The target is a Rieske domain-containing protein from Bacteria candidate phyla: MHDARASGGGDRGSPPGDGDALAVHDGPPPRLRLQGGDVSRRRVARLEDLPAGQPTLVETEGARVVLSRVNDDVFACSDECAHQGGPLSEGRLAGTRLTCPWHGWMYDLKSGTCLMPSRGGPVVTYPVTIEAGEVWIEVP

The starting antibody Fv, with heavy chain (HC) and light chain (LC) each numbered sequentially: VH: QVQLVQSGAEVKKPGASVKVSCKASGYTFTGDIMHWVRQAPGQGLEWMGYIFPKDGDTKYNEKFKGKATMTSDTSASTAYMELSSLRSDDTAVYYCARGGRGNFDVFAYWGQGTTVTVSS VL: DIVMTQSPSTLSASVGDRVTITCKASQSVDYALAWYQQKPGKAPKLLISDASTLQSGVPSRFSGSGSGTEFTLTISSLQPDDFATYFCQQSEGTPFTFGQGTKLEIK

The predicted pose of the binder on its target:
Amino acid sequence: MHDARASGGGDRGSPPGDGDALAVHDGPPPRLRLQGGDVSRRRVARLEDLPAGQPTLVETEGARVVLSRVNDDVFACSDECAHQGGPLSEGRLAGTRLTCPWHGWMYDLKSGTCLMPSRGGPVVTYPVTIEAGEVWIEVP
Amino acid sequence: QVQLVQSGAEVKKPGASVKVSCKASGYTFTGDIMHWVRQAPGQGLEWMGYIFPKDGDTKYNEKFKGKATMTSDTSASTAYMELSSLRSDDTAVYYCARGGRGNFDVFAYWGQGTTVTVSS
Amino acid sequence: DIVMTQSPSTLSASVGDRVTITCKASQSVDYALAWYQQKPGKAPKLLISDASTLQSGVPSRFSGSGSGTEFTLTISSLQPDDFATYFCQQSEGTPFTFGQGTKLEIK
């Protein structure tokens, strides 16, 4: 899969340049791992073992990943807050919002976007699939 | 048009409690965070914390933990802040404030303020 | 907590003057700085967000600049309506903190 990133941009009136730079889509380009271009799928938890409304830290392949269960959905993000690396697994989960315990940066788990402060950079997220009650994530 | 209308001035004795209300209109109350800010006489502004009315989630400035309790009533589009065990240095104007859309961390809309005076 | 320090504490000026108020943060707040105007007995009014973004309805004679630890609010040609107290506020992290205020008085 290719890299895409959102950034909290400045707004100094920069026109989008010349042309359709916004047709990112799926962008150029960048990358798509076609040959085996595989991300690693890892089974990291059973759904029934994840407490609703609390973040759960799991470690897989050396990555620290936070699983957040909301009803029957699970969201996965890095344990590392985009601000200064605070441990999101020790944060407060409310709905699909996760708040870092250090400085209160709040993230939308569906997108990884920082909601407060609105200019904050996003947290790294991982795609989640639930199959027969098992939680799988895709890690690079 | 967004409006935040706060309850009226209060005069209390030390040791009492007070509950300040902030009634919101002109926007979806559950769609935004409500902040509380105090201003002691002749002093600057202090952020006290926030509540997210949709689910009651709160964050307090550590300075006011145990002093302030923030709640809301979504059916009345009203946020509340209760101050307990009042002392004379709790005398201040207390504001509710809301961010602008997309900017939860700056205060685009303010209530008119509620003066709480604590005197023996 | 990030301490915000404004200078000067009081500023006397005349209508038509160019005035500058500064705000200094005890550590970097990147661009996460807002400016507010407050008149006696009234709630603060947001003027500028993100260091330099002018809010809707705020006159263009107001401008903000800076990043990191030093920020400036400038009023290019002072009007009678501008005599008030001004506060900066950081939102890089909680607790959000304000400067102590700068009172702008008529000379």

All structures and binding changes here are computed predictions, not lab measurements.

## Mutant 1

HC F52K+F104V sends predicted binding down from the starting design, our first parent sequence. In the parent, HC Phe52 rests against target Arg97, and HC Phe104 against target Leu115 and Met116. The mutant has no reliable pose, but lysine could repel the arginine, and valine offers less hydrophobic surface.

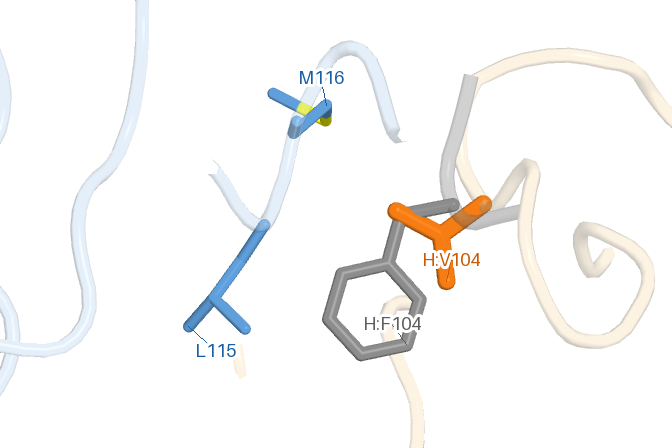
HC F104V on the parent's pose, with the old side chain gray, the new one orange, and target Leu115 and Met116 blue. The close-ups each come from a single predicted structure, whose polar contacts are dashed; only those that persist from model to model count as bonds in the text.

## Mutant 2

The HC D57W+N103K variant seems, in the prediction, to bind less strongly than the parent sequence. HC Asp57 originally forms a salt bridge with target Arg92, while HC Asn103 hydrogen-bonds to target Ser118. The new contacts are uncertain, but losing an acid and adding a base probably suits this arginine-rich surface poorly.

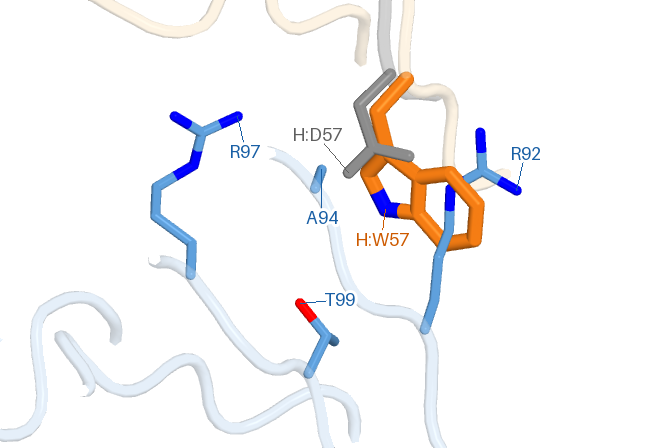
HC D57W on the parent's pose, near target Arg92, Ala94 and Arg97.

## Mutant 3

HC D105A + LC T53Y looks like a step backward in predicted binding. HC Asp105 lies against target Pro117 and hydrogen-bonds to the Ser118 backbone, whereas LC Thr53 has no consistent contact. Alanine's side chain cannot make that bond, a plausible cause, though the mutant's placement is unresolved.

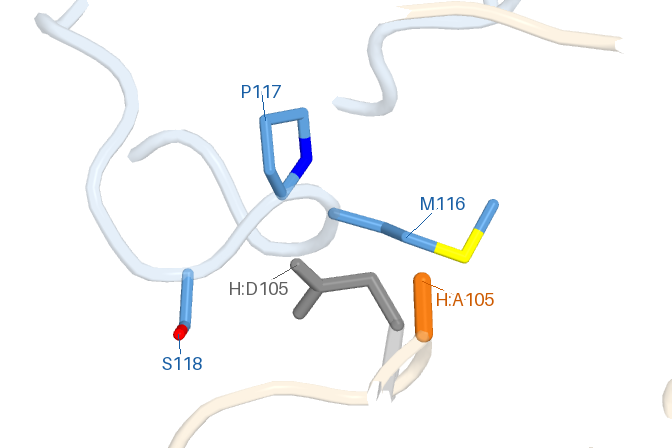
HC D105A on the parent's pose, beside target Pro117 and Ser118.

## Mutant 4

For HC H35I+F52Y, the modelled interface binds worse. In the parent sequence, HC His35 only grazes target Met116, and HC Phe52 meets target Arg97. Without a dependable pose, we cannot tell whether the added hydroxyl or the lost histidine is responsible.

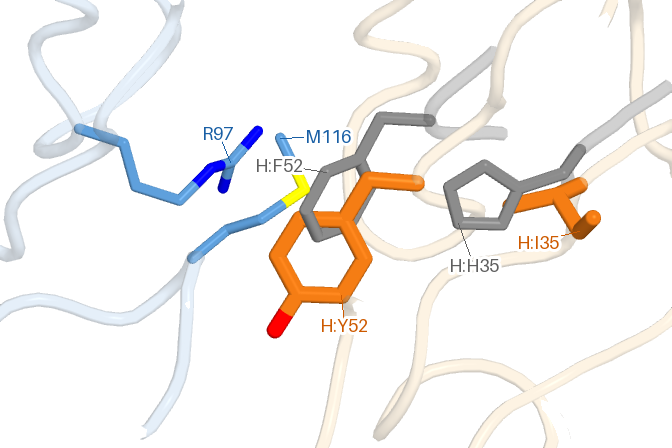
HC H35I+F52Y with target Arg97 and Met116.

## Mutant 5

Modelling HC F52V+D105N + LC A32L suggests poorer binding. The original residues touch target Arg97, Pro117 and Arg119, respectively. The replacements remove a ring, neutralize an acid and add bulk, and any of these might explain why no clear pose emerges.

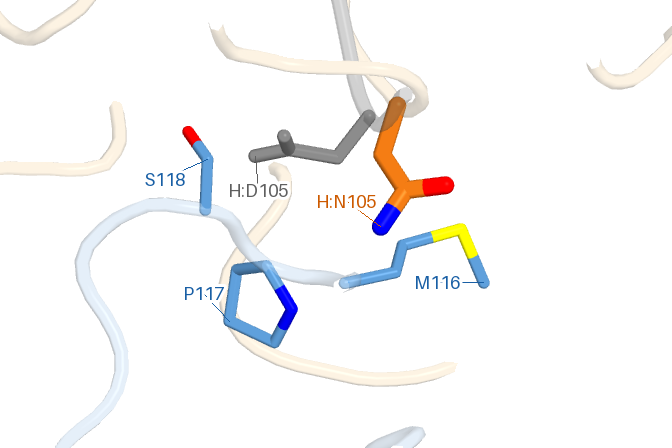
HC D105N on the parent's pose, beside target Pro117 and Ser118.

## Mutant 6

With HC T58E + LC E92K, predicted binding goes down. HC Thr58 only brushes target Arg92, but LC Glu92 hydrogen-bonds to target His83 and Trp105 and forms a salt bridge with Arg119. The new arrangement is uncertain, though reversing the charge beside that arginine is a likely cost.

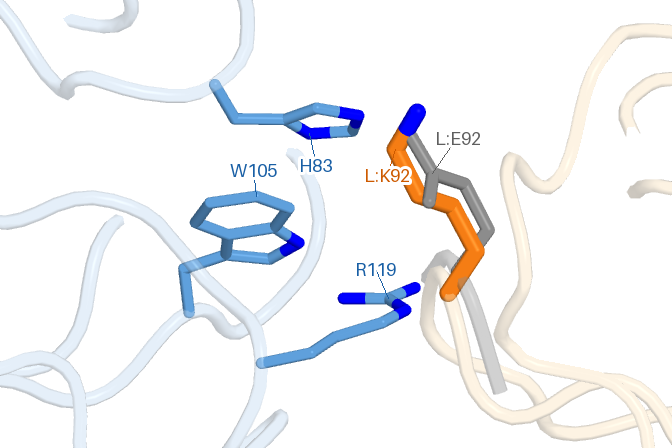
LC E92K on the parent's pose, with target His83, Trp105 and Arg119.

## Mutant 7

It seems from the prediction that HC D32H+R101P+V106T binds less strongly than the parent sequence. None of the original residues touches the target consistently, and the mutant cannot be placed reliably, so contacts do not explain the drop.

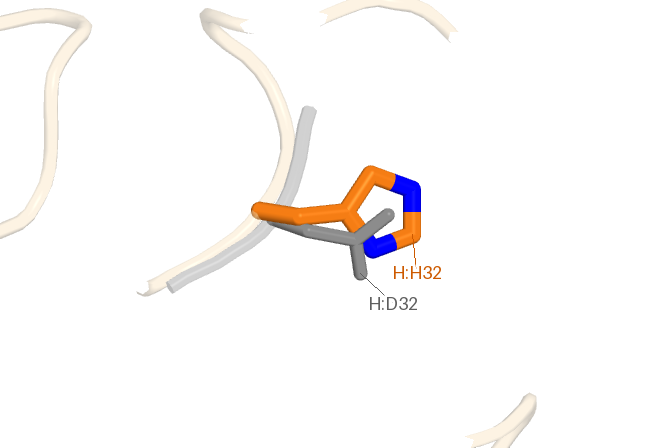
HC D32H on the parent's pose, with no target residue close enough to draw.

## Mutant 8

HC N103D + LC A32Y looks like a setback for computed binding. The replacements alter HC Asn103, which hydrogen-bonds to target Ser118, and enlarge LC Ala32, which sits against target Arg119. There is no trustworthy pose to show which matters. The starting design is still the parent sequence.

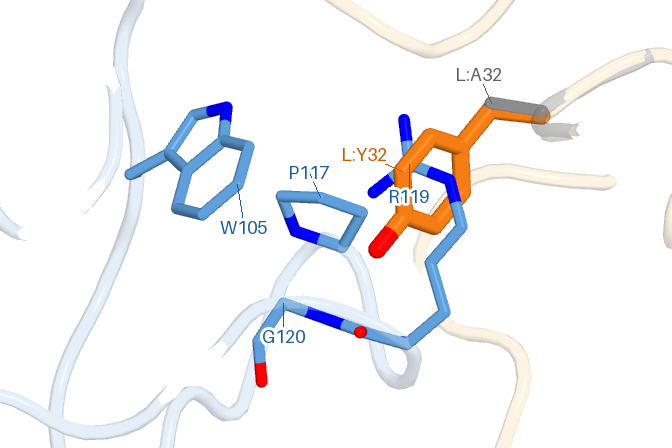
LC A32Y on the parent's pose, near target Trp105, Pro117 and Arg119.

## Mutant 9

For HC I33F + LC G93S, the interface is predicted to bind far better. HC Ile33 touches target Met106, while the larger phenylalanine reaches both Met106 and Met116. LC Ser93 settles against target His103, which glycine only skims. Aromatic rings pair well with methionine, so fuller packing may explain the gain, though neither replacement is tested alone.

Elsewhere, HC His35 gains packing against target Met116 as HC Phe104 loses it, and a hydrogen bond to target Ser118 passes from HC Asn103 to the HC Phe104 backbone. This mutant becomes the parent sequence.

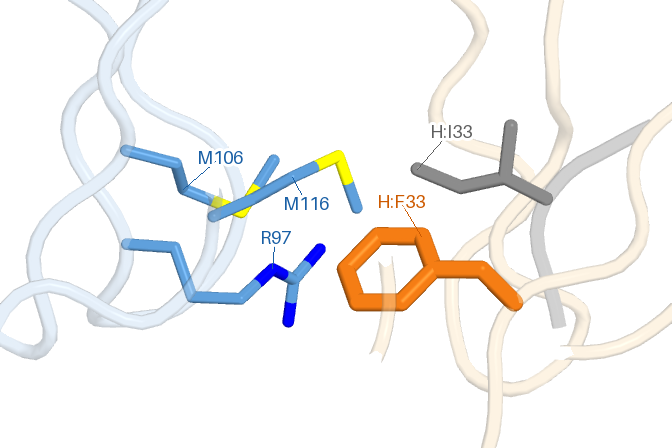
HC I33F with target Arg97, Met106 and Met116.

## Mutant 10

Modelling LC Y31N+A32Y suggests better binding. In the current parent, LC Tyr31 leans on target Arg119 and LC Ala32 has no stable contact. After a shift in pose, LC Asn31 lets go, while LC Tyr32 spreads across target Trp105, Pro117, Arg119 and Gly120.

The ring appears better placed at position 32. Mutant 8 also contains A32Y, however, so any benefit probably depends on the accompanying residues. Both replacements carry forward.

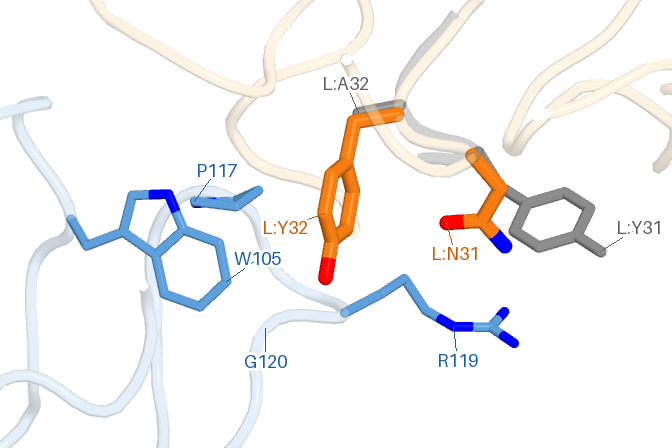
LC Y31N+A32Y with target Trp105, Pro117, Arg119 and Gly120.

## Mutant 11

HC D105T + LC E92T takes predicted binding sharply down. In the parent sequence, HC Asp105 hydrogen-bonds to target Ser118, and LC Glu92 to target His83 and, through its backbone, Trp105. No convincing pose emerges, perhaps because neutral, branched threonine cannot reproduce the acids' side-chain bonds.

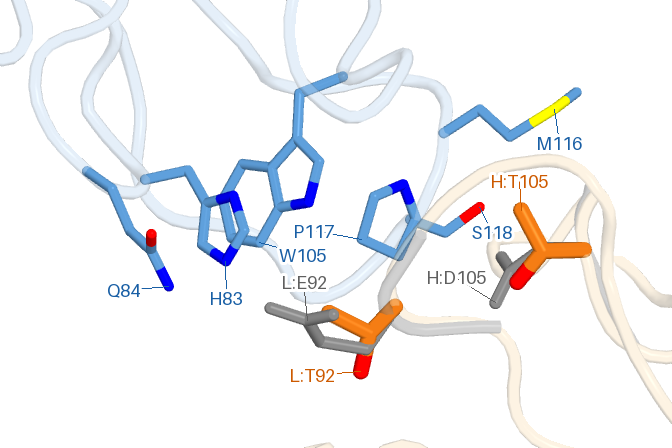
HC D105T + LC E92T on the parent's pose, near target His83, Trp105 and Ser118.

## Mutant 12

The HC G31D+R101E+V106T variant seems, as modelled, to bind more strongly than the parent sequence. These positions make no steady target contact before or after, so direct contacts do not explain the gain. The pose shifts, and LC Asp50 loses its packing against target Arg119, although the pair forms a salt bridge in this pose. A more negative binder may simply complement the target's arginines. All three replacements are kept.

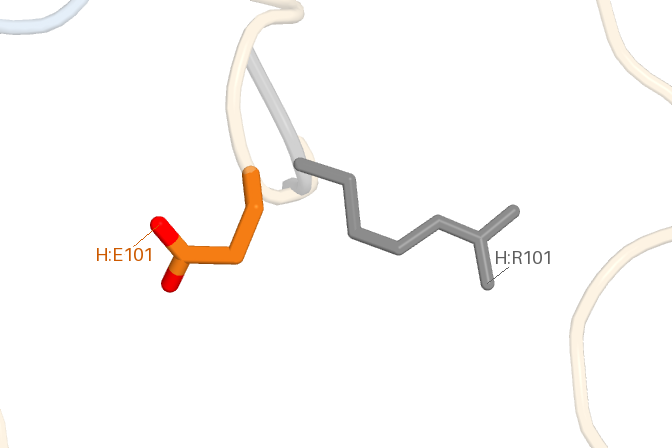
HC R101E with both binders overlaid and no target residue close enough to draw.

## Mutant 13

Honestly, HC D31Q+G102W+D105Q looks like a large step backward in predicted binding. HC Asp31 has no regular contact, HC Gly102 grazes target Ser118, and HC Asp105 hydrogen-bonds to that serine. The mutant's pose is unresolved, but tryptophan could crowd the loop, and the glutamines remove negative charge.

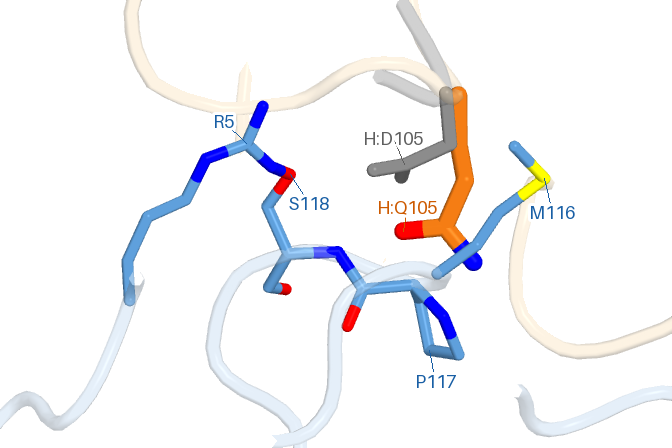
HC D105Q on the parent's pose, near target Met116, Pro117 and Ser118.

## Mutant 14

For HC N103E+F104D, the computed interface binds far worse. In the parent, HC Asn103 rests on target Ser118, while HC Phe104 covers target Leu115 and bonds to Ser118 through its backbone. The pose shifts, leaving both new acids with only glancing contacts. Negative charge is apparently no substitute for close packing here.

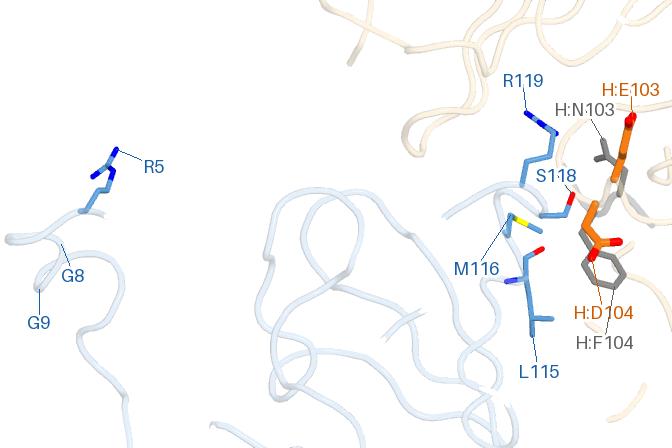
HC N103E+F104D with target Leu115, Met116, Ser118 and Arg119.

## Mutant 15

Modelling LC Y32D+S91M suggests poorer binding. LC Tyr32 lies across target Trp105, Pro117 and Arg119, whereas aspartate just brushes the latter two. LC Met91, like the serine before it, hardly reaches target Pro117. New contacts elsewhere, including LC Asn31 and Asp50 against target Arg119, seem not to make up for the missing ring.

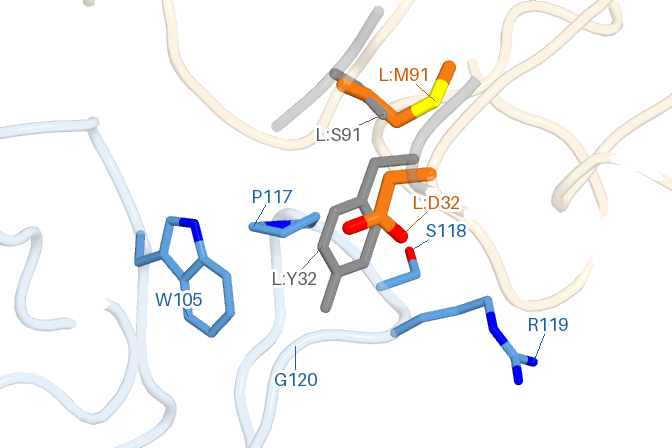
LC Y32D+S91M with target Trp105, Pro117 and Arg119.

## What this target wants

Mutant 12 is the overall best, with far better predicted binding than the start. It carries HC G31D+I33F+R101E+V106T and LC Y31N+A32Y+G93S: VH: QVQLVQSGAEVKKPGASVKVSCKASGYTFTDDFMHWVRQAPGQGLEWMGYIFPKDGDTKYNEKFKGKATMTSDTSASTAYMELSSLRSDDTAVYYCARGGEGNFDTFAYWGQGTTVTVSS VL: DIVMTQSPSTLSASVGDRVTITCKASQSVDNYLAWYQQKPGKAPKLLISDASTLQSGVPSRFSGSGSGTEFTLTISSLQPDDFATYFCQQSESTPFTFGQGTKLEIK

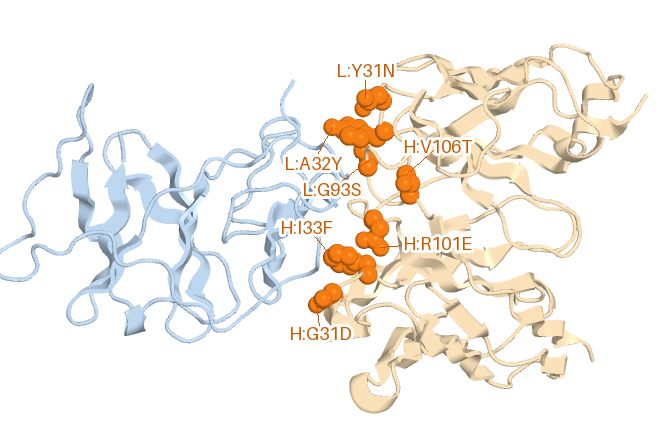
The whole final complex, with the target pale blue, the binder pale orange and side chains that differ from the start as orange spheres.

The predictions favor aromatic packing over the target's hydrophobic residues. HC Phe33 and Tyr50 cover target Met106 and Met116, with HC His35 and LC Phe96 also meeting Met116. HC Phe104 takes target Leu115, and LC Tyr32 spans target Trp105, Pro117 and Arg119.

Around that core, they favor acids facing the target's arginines: HC Asp55 and Asp57 at the Arg92 and Arg97 patch, supported by HC Phe52, and LC Asp50 at Arg119. Polar contacts complete the fit, with HC Asp105 at target Ser118, LC Glu92 at target His83, and the small LC Ser93 and Thr94 at target His103.

They disfavor mutants that put lysine near the arginines, strip the contacting rings, or replace HC Asp105 or LC Glu92. Extra acids look most useful outside the packed interface. Because every mutant combines replacements, these preferences for individual positions remain inferences.